Editing a nanobody against an Alteromonadaceae Lcl C-terminal domain

The starting design is a 113-residue nanobody (VHH) that sits against a helix and several loops of an Lcl C-terminal domain-containing protein from Alteromonadaceae. All structures and outcomes here come from computer prediction, with nothing measured in an assay.

Target sequence: MLNTALLCVVGFVSAVNAQQFCLSTAPISAPEENFLTLDNGQLLHLSTNLIWMRCAIGQEWVGESCTGEAEPYTWKQALELSVGYQFNASSNWRLPNIKELSSITERSCTRPSINTDLFPATPPDDFWTSTPSLTDAERAWVVAFFNSSNSIKEKSRTVFVRLVRTALPAERDID

Starting design: DVQLQASGGGSVQAGGSLRLSCVASQNLSDRVPMGWYRQVPGSQRERVALIIAKLTIYAGSVEGRFTISRDNAKNSIYLQMNNLKPEDSAVYYCRAELNRFYWGQGTQVTVSS

Backbone model:
């Protein structure tokens, strides 16, 4: 009578990992050397003199990362929430236009198409810009951080938000 | 640091009303985002309502039934909850969004059939 030992194979449920992929042979479009880390989850983008929130709206800067879930908004809500938005004693935060938001994409990467050391936990999804569609009054431009593409979306959709501000002279002349 | 004190929870029958209050320990600009979140055991906290200046945003499940408001003279926000349903039963938390997130203590809302 052969007593087969209980098979103790722990079945690993391998989550299919939709991790960021970056092509090492592609040109870097948002090089790290063009950013200066500021306190409290902010980055100075030296080439544009823009200061970015490192976290999407709805996330919190904790332990050098962005925690919690990003919160989606309609285009009108994104514009309205940005007016006088208070963060780190600054109130000149705003919704970026399409050129500004595109300037932080990392086109050598997907899922998300951004440097995640600079912008941790960025959803690989659409983010609003302040740029309306010139051809469809019910739509506005987004940047898709899945793959760096741009498209127009219905203003009534809810998508994610990252805020930006123009650096003050004292902030950009830190040398 | 900011301290938030939430109150006003309790038990009501379905169709009833409650008003939650959240008092901040100091004056906060009306441009500091504040909101109400709720949590059912075993689930993540979900946003119920947000207020920034005159902008109010509601979860779809409460739109038309709940109203968030702000009284800066009292350092307070409120959540008026009308036509309550059993699925509104949860612990409710207020939050202020400054350099970090500050949470009030939870207040239990229980809606019985």
């Amino acid at each position: 009578m052969l007593n087969t030992a209980l098979l103790c194979v722990v079945g690993f449920v391998s989550a299919v990992n939709a991790q960021q992929f970056c092509l090492s042979t592609a040109p870097i479009s948002a090089p790290e050397e063009n950013f200066l880390t500021l306190d409290n989850g902010q980055l100075l983008h030296l080439s544009t003199n823009l200061i970015w929130m490192r976290c999407a709206i709805g996330q919190e800067w904790v332990g050098e990362s962005c925690t919690g879930e990003a919160e989606p908004y309609t285009w009108k809500q994104a514009l309205e929430l940005s007016v006088g938005y208070q963060f780190n004693a600054s109130s000149n935060w705003r919704l970026p236009n399409i050129k500004e938001l595109s300037s932080i994409t990392e086109r050598s990467c997907t899922r998300p198409s951004i440097n995640t050391d600079l912008f941790p936990a960025t959803p690989p999804d659409d983010f609003w810009t302040s740029t309306p569609s010139l051809t469809d009054a019910e739509r506005a431009w987004v940047v898709a951080f899945f793959n760096s593409s741009n498209s127009i979306k219905e203003k009534s959709r809810t998508v994610f938000v990252r805020l930006v501000r123009t650096a003050l002279p004292a902030e950009r002349d830190i040398d | 640091d900011v301290q938030l004190q939430a109150s006003g929870g309790g038990s009501v029958q379905a169709g009833g009303s409650l008003r939650l209050s959240c008092v901040a320990s100091q004056n906060l600009s009306d441009r500091v985002p504040m909101g109400w979140y709720r949590q059912v055991p075993g689930s993540q906290r979900e946003r119920v309502a947000l207020i920034i200046a005159k902008l109010t945003i509601y979860a779809g499940s409460v739109e038309g039934r709940f109203t968030i408001s702000r009284d800066n003279a009292k350092n307070s926000i409120y959540l008026q909850m009308n036509n309550l349903k059993p699925e509104d039963s949860a612990v409710y938390y207020c939050r202020a969004e400054l350099n970090r997130f500050y949470w009030g203590q939870g207040t239990q809302v229980t809606v019985s059939s």

Numbering runs sequentially along each chain and follows no antibody scheme. The binder's Y37, R47 and R95 make polar contacts with target E71, with binder E97 close by, while its R47, L50 and I57 rest against target Y73. In CDR2, L55 lies along the target helix at Q77, E80 and L81. In CDR1, R31 and P33 meet target G84 and Y85, and in CDR3, F101 covers target G58 to E60. Each step edits the binder and is compared with the parent sequence, the best design up to that point.

After D30P+T56K, the predicted affinity for the target is about the same. Neither position, in CDR1 and CDR2 respectively, holds a steady target contact before or after, which probably explains the tolerance. Binder N99 gains a hydrogen bond to the backbone of target N88, but the parent sequence stays.

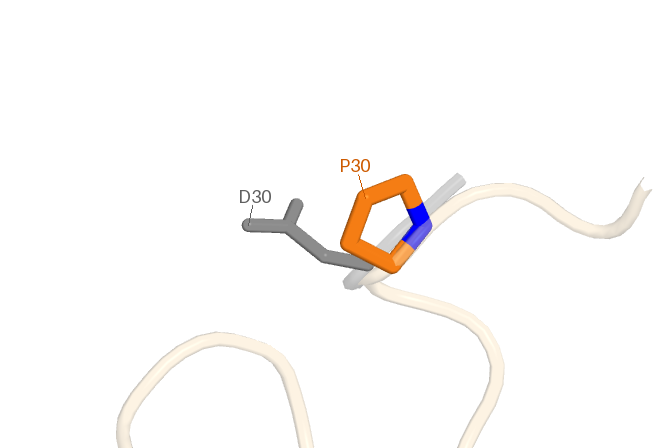
D30P, with no target residue near enough to draw; close-ups show old side chains in gray, new ones in orange and target residues in blue. In every panel, a dashed line is a polar contact in that particular model; some don't hold up in repeat predictions, and the text doesn't count them.

L55K+I57F renders the binder less potent at binding the target in the prediction. Lysine at 55 touches only target E80, where leucine spanned Q77, E80 and L81. Phenylalanine at 57 takes over that helix patch but leaves target Y73. The lost nonpolar packing may outweigh any attraction between lysine and glutamate, and the pair is dropped.

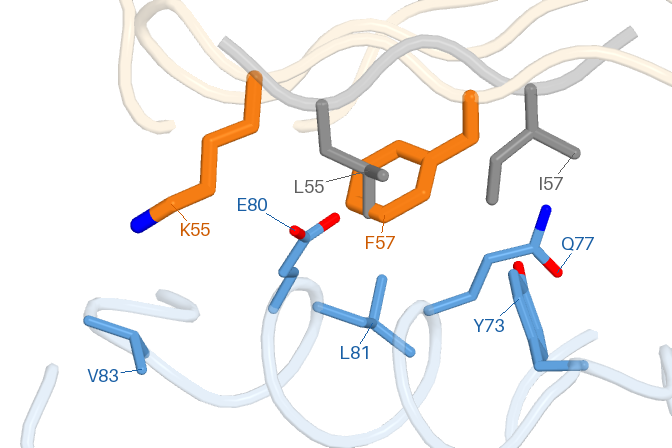
L55K+I57F beside target Y73, Q77, E80, L81 and V83.

Here R31L+L50D lowers predicted binding sharply, leaving no reliable bound arrangement. The edits replace the arginine on target G84 and the leucine on target Y73. Burying an aspartate against an aromatic ring, near acidic target E71, is a plausible cost, but neither edit is tested alone. Both are discarded.

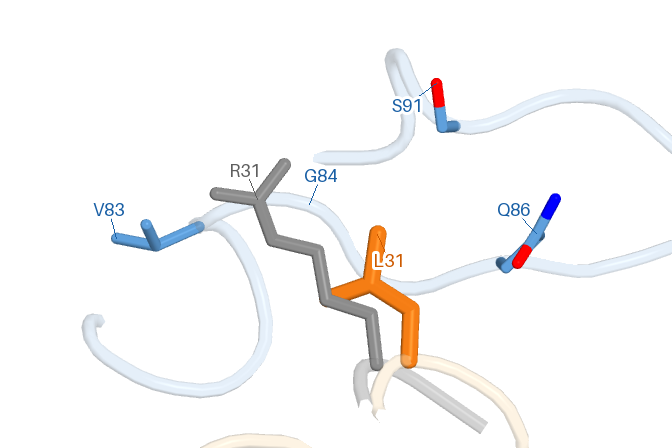
R31L beside target V83, G84, Q86 and S91.

After L98I+R100K, the modelled affinity is lower. These conservative CDR3 edits only graze the target, 98 near F87 and 100 near E60, much as the old residues did. However, the salt bridge from binder R95 to target E71 disappears, suggesting an indirect shift in the loop. The parent sequence is retained.

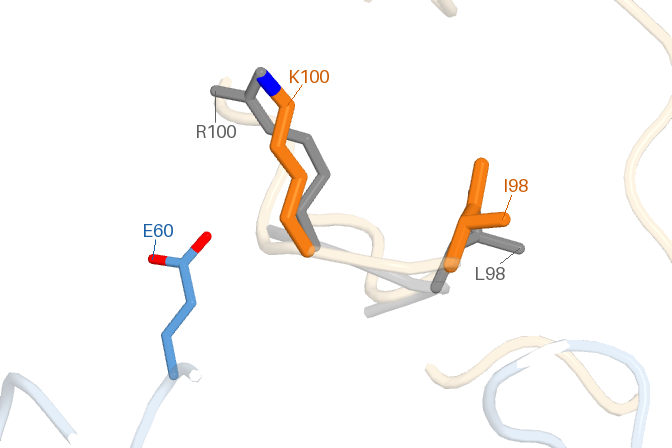
L98I+R100K with target E60.

F101L renders the binder far less potent at binding, as computed. The phenylalanine lay across target G58, Q59 and E60, with its backbone hydrogen-bonded to E60. With leucine, the complex cannot be placed with confidence, so the edit is rejected. A shorter, branched side chain may cover too little of this edge of the site.

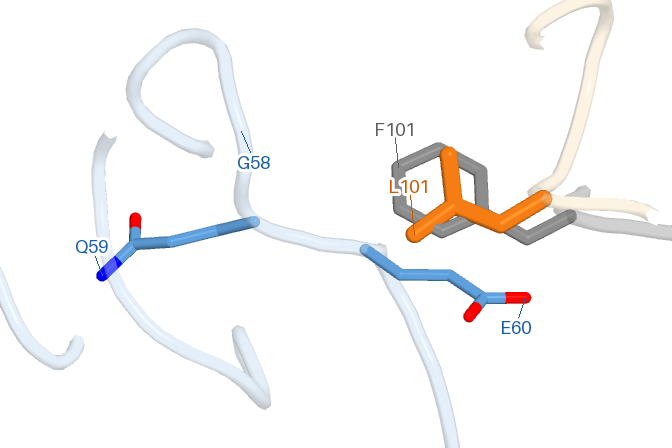
F101L beside target G58, Q59 and E60.

Here R95F lowers expected binding steeply, again without a dependable docked structure. The arginine formed a salt bridge with target E71, which an uncharged ring cannot replace. This single edit suggests that the acidic spot needs its positive partner, and R95 stays.

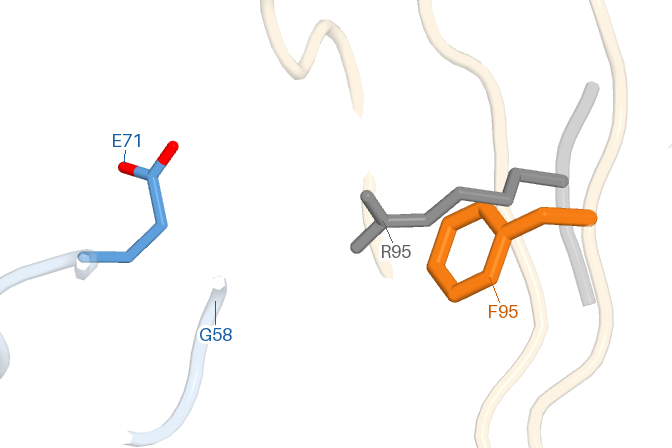
R95F beside target G58 and E71.

After R31E+I52L, the predicted affinity is essentially unchanged. Glutamate at 31 still lies on target G84 and also reaches Q86, while leucine at 52 settles against target L81, which isoleucine only brushed. The tolerated charge reversal suggests that position 31 does not need to be positive. Neither edit is carried forward.

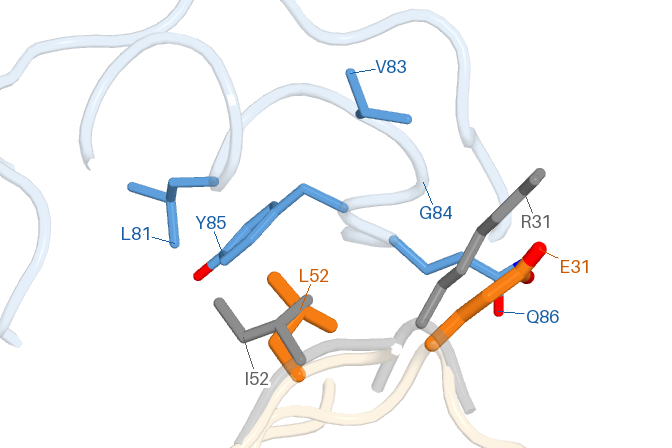
R31E+I52L beside target L81, V83, G84, Y85 and Q86.

R31G renders the binder more potent at binding in the model. Side-chain packing on target G84 gives way to a backbone-to-backbone hydrogen bond with target Q86. Binder S29 also bonds to Q86 and binder I52 now leans on target Y85, although the hydrogen bond from Y37 to target E71 is lost. Small, flexible glycine probably lets CDR1 approach the target loop more closely. R31G enters the parent sequence.

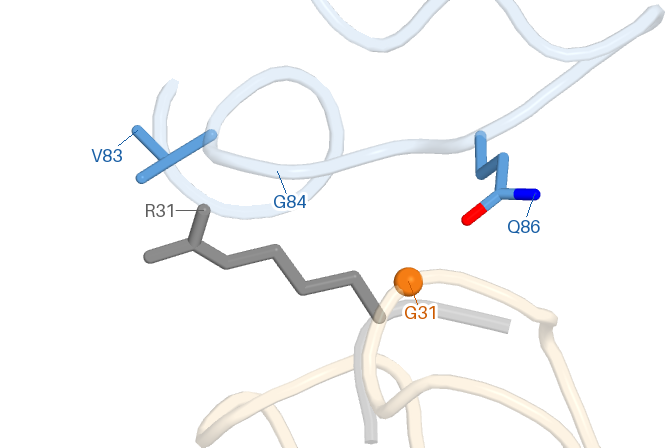
R31G beside target V83, G84 and Q86.

Here E97Q+F101L lowers predicted binding greatly, and no trustworthy complex emerges. Binder E97 had only a glancing contact with target Y85, whereas F101 both packed against and bonded to target E60. F101L was damaging by itself earlier, so it could account for this result. The pair is left behind.

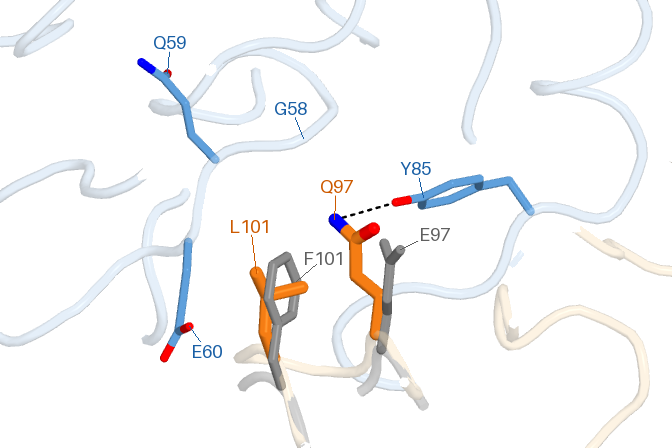
E97Q+F101L beside target G58, Q59, E60 and Y85.

After I52V+K54V, the computed affinity is higher. Valine at 52 keeps the contact with target Y85 but gives up L81. Valine at 54 rests on target E80, where lysine had no lasting contact, and binder L55 gains packing on target Q77. Compact nonpolar residues may seat CDR2 better on the helix, though the credit cannot be divided. Both edits join the parent sequence.

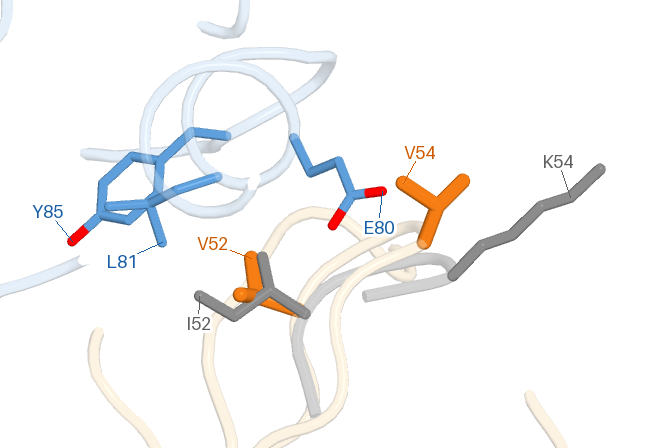
I52V+K54V beside target E80, L81 and Y85.

V52F renders the binder much less potent at binding, according to the prediction. The ring touches target L81, V83, G84 and Y85, where valine touched only Y85, and binder R95 regains its salt bridge with target E71. These added contacts do not explain the loss. The parent sequence keeps V52.

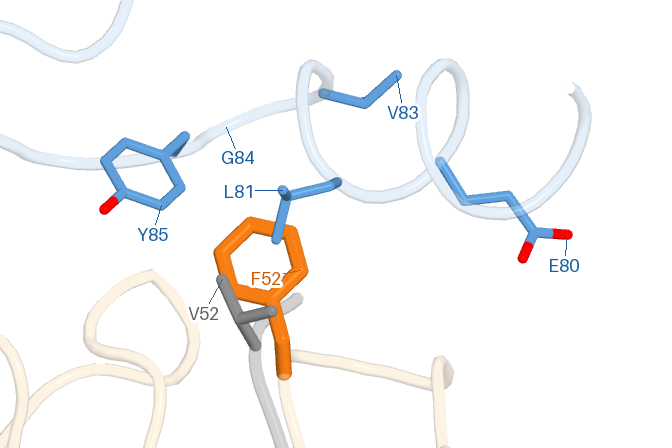
V52F beside target E80, L81, V83, G84 and Y85.

Here V52F+E97Q lowers modelled binding by a wide margin. The ring sits as in the previous step, and glutamine at 97 turns a faint contact with target Y85 into a hydrogen bond. Removing this acidic side chain does not offset the cost seen with V52F alone, and neither edit is kept.

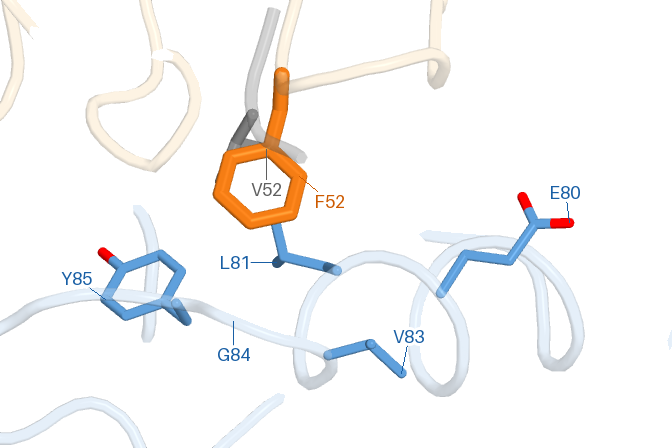
V52F, from V52F+E97Q, beside target E80, L81, V83, G84 and Y85.

After F101R, the expected affinity is about the same. Arginine preserves the packing and backbone hydrogen bond at target E60, then adds a salt bridge to it and a hydrogen bond to the backbone of target G58. Its reach and flat, charged tip may stand in for the ring in a way leucine cannot. With no clear gain, F101 remains.

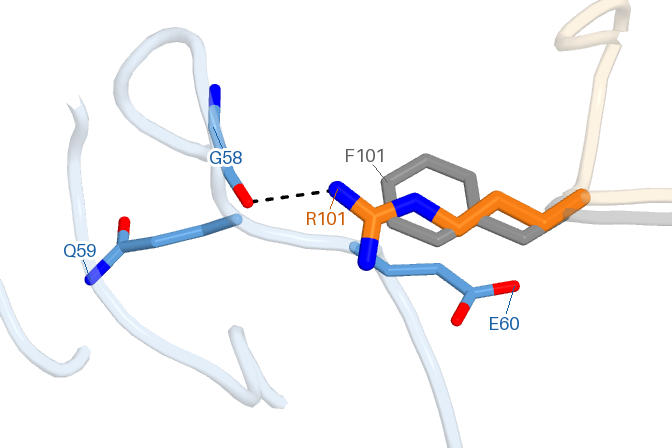
F101R beside target G58, Q59 and E60.

V52F+L55I renders the binder far more potent at binding in the prediction. The ring at 52 now covers target E80, L81, G84 and Y85. Isoleucine at 55 meets target E80 and V83, whereas leucine lay on Q77, E80 and L81. Framework residues also gain contacts: Y37 with target E71, Q44 with E69 and R47 with the P72 backbone. Since V52F fared badly beside L55, the differently branched isoleucine probably lets the ring settle on the helix. L55I is not tested alone, and both edits enter the parent sequence.

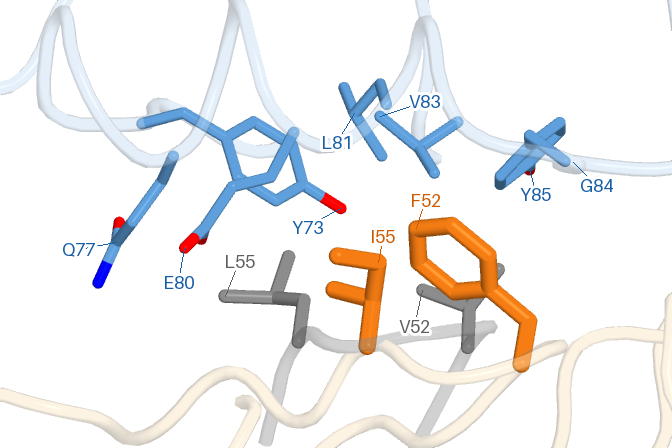
V52F+L55I beside target Y73, Q77, E80, L81, V83, G84 and Y85.

Here F52I+N99D lowers predicted binding heavily. Isoleucine at 52 holds target L81 and Y85 but lets go of E80 and G84. Aspartate at 99 loses the packing and hydrogen bonds that asparagine made with target N88, perhaps because its side chain cannot donate a hydrogen bond. Either loss could be responsible, and both edits are dropped.

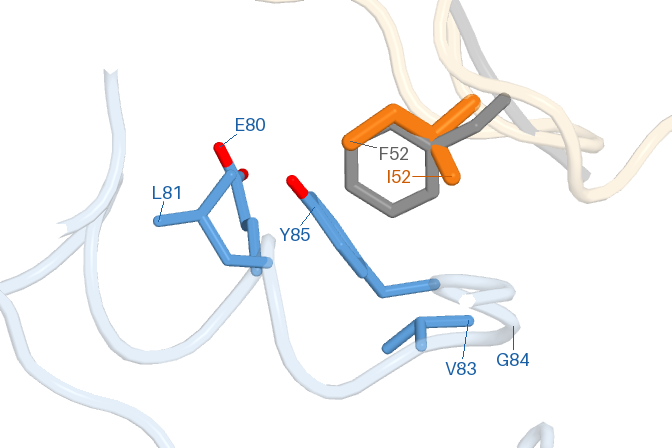
F52I, from F52I+N99D, beside target E80, L81, V83, G84 and Y85.

After Y58F+L98M, the modelled affinity is about level. Binder position 58 bonds to target Q77 through its backbone, so the contact survives removal of the hydroxyl. Methionine at 98 skims target F87 just as leucine did. The parent sequence stands.

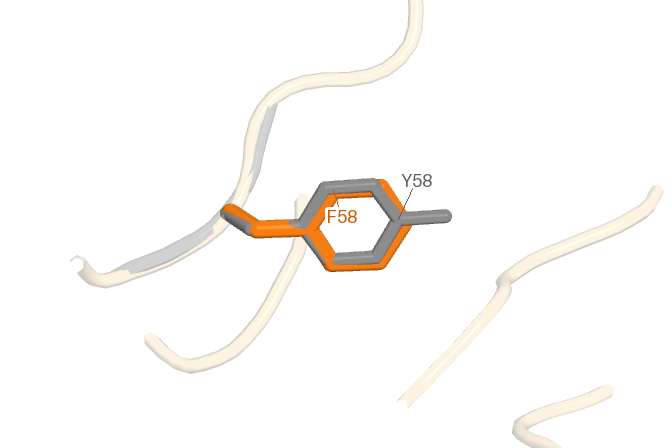
Y58F, with no target residue near enough to draw.

The best design overall carries R31G+I52F+K54V+L55I relative to the start. It is predicted to bind far better, with a confidently modelled interface.

Final design: DVQLQASGGGSVQAGGSLRLSCVASQNLSDGVPMGWYRQVPGSQRERVALIFAVITIYAGSVEGRFTISRDNAKNSIYLQMNNLKPEDSAVYYCRAELNRFYWGQGTQVTVSS

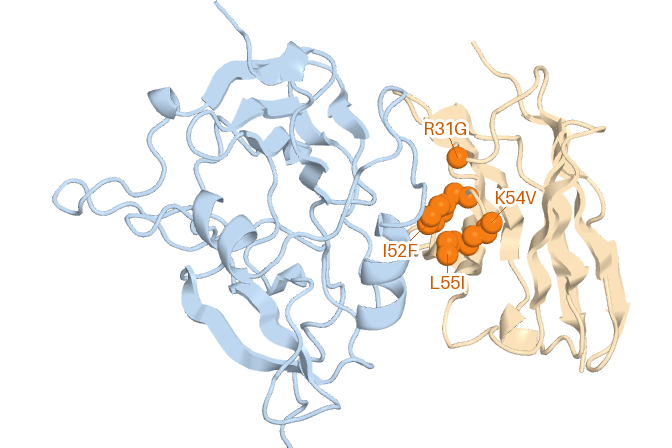
The whole final complex, with the target in pale blue, the binder in pale orange and side chains that differ from the start as orange spheres.

For this target, the predictions favor a nonpolar CDR2 surface over target E80, L81 and V83 to Y85, with binder F52 and I55 supplied together and V54 alongside. They favor glycine at binder 31, whose backbone pairs with target Q86, and arginine at 95 facing target E71, supported by binder Y37 and R47. Binder 101 does well with phenylalanine or arginine against target E60. On the weaker evidence of paired edits, the predictions also favor keeping binder L50 and I57 near target Y73, and N99 at target N88. The edits to avoid are F101L, R95F and phenylalanine at 52 beside L55, while combinations that put a charge at binder 50, 55 or 99 call for caution.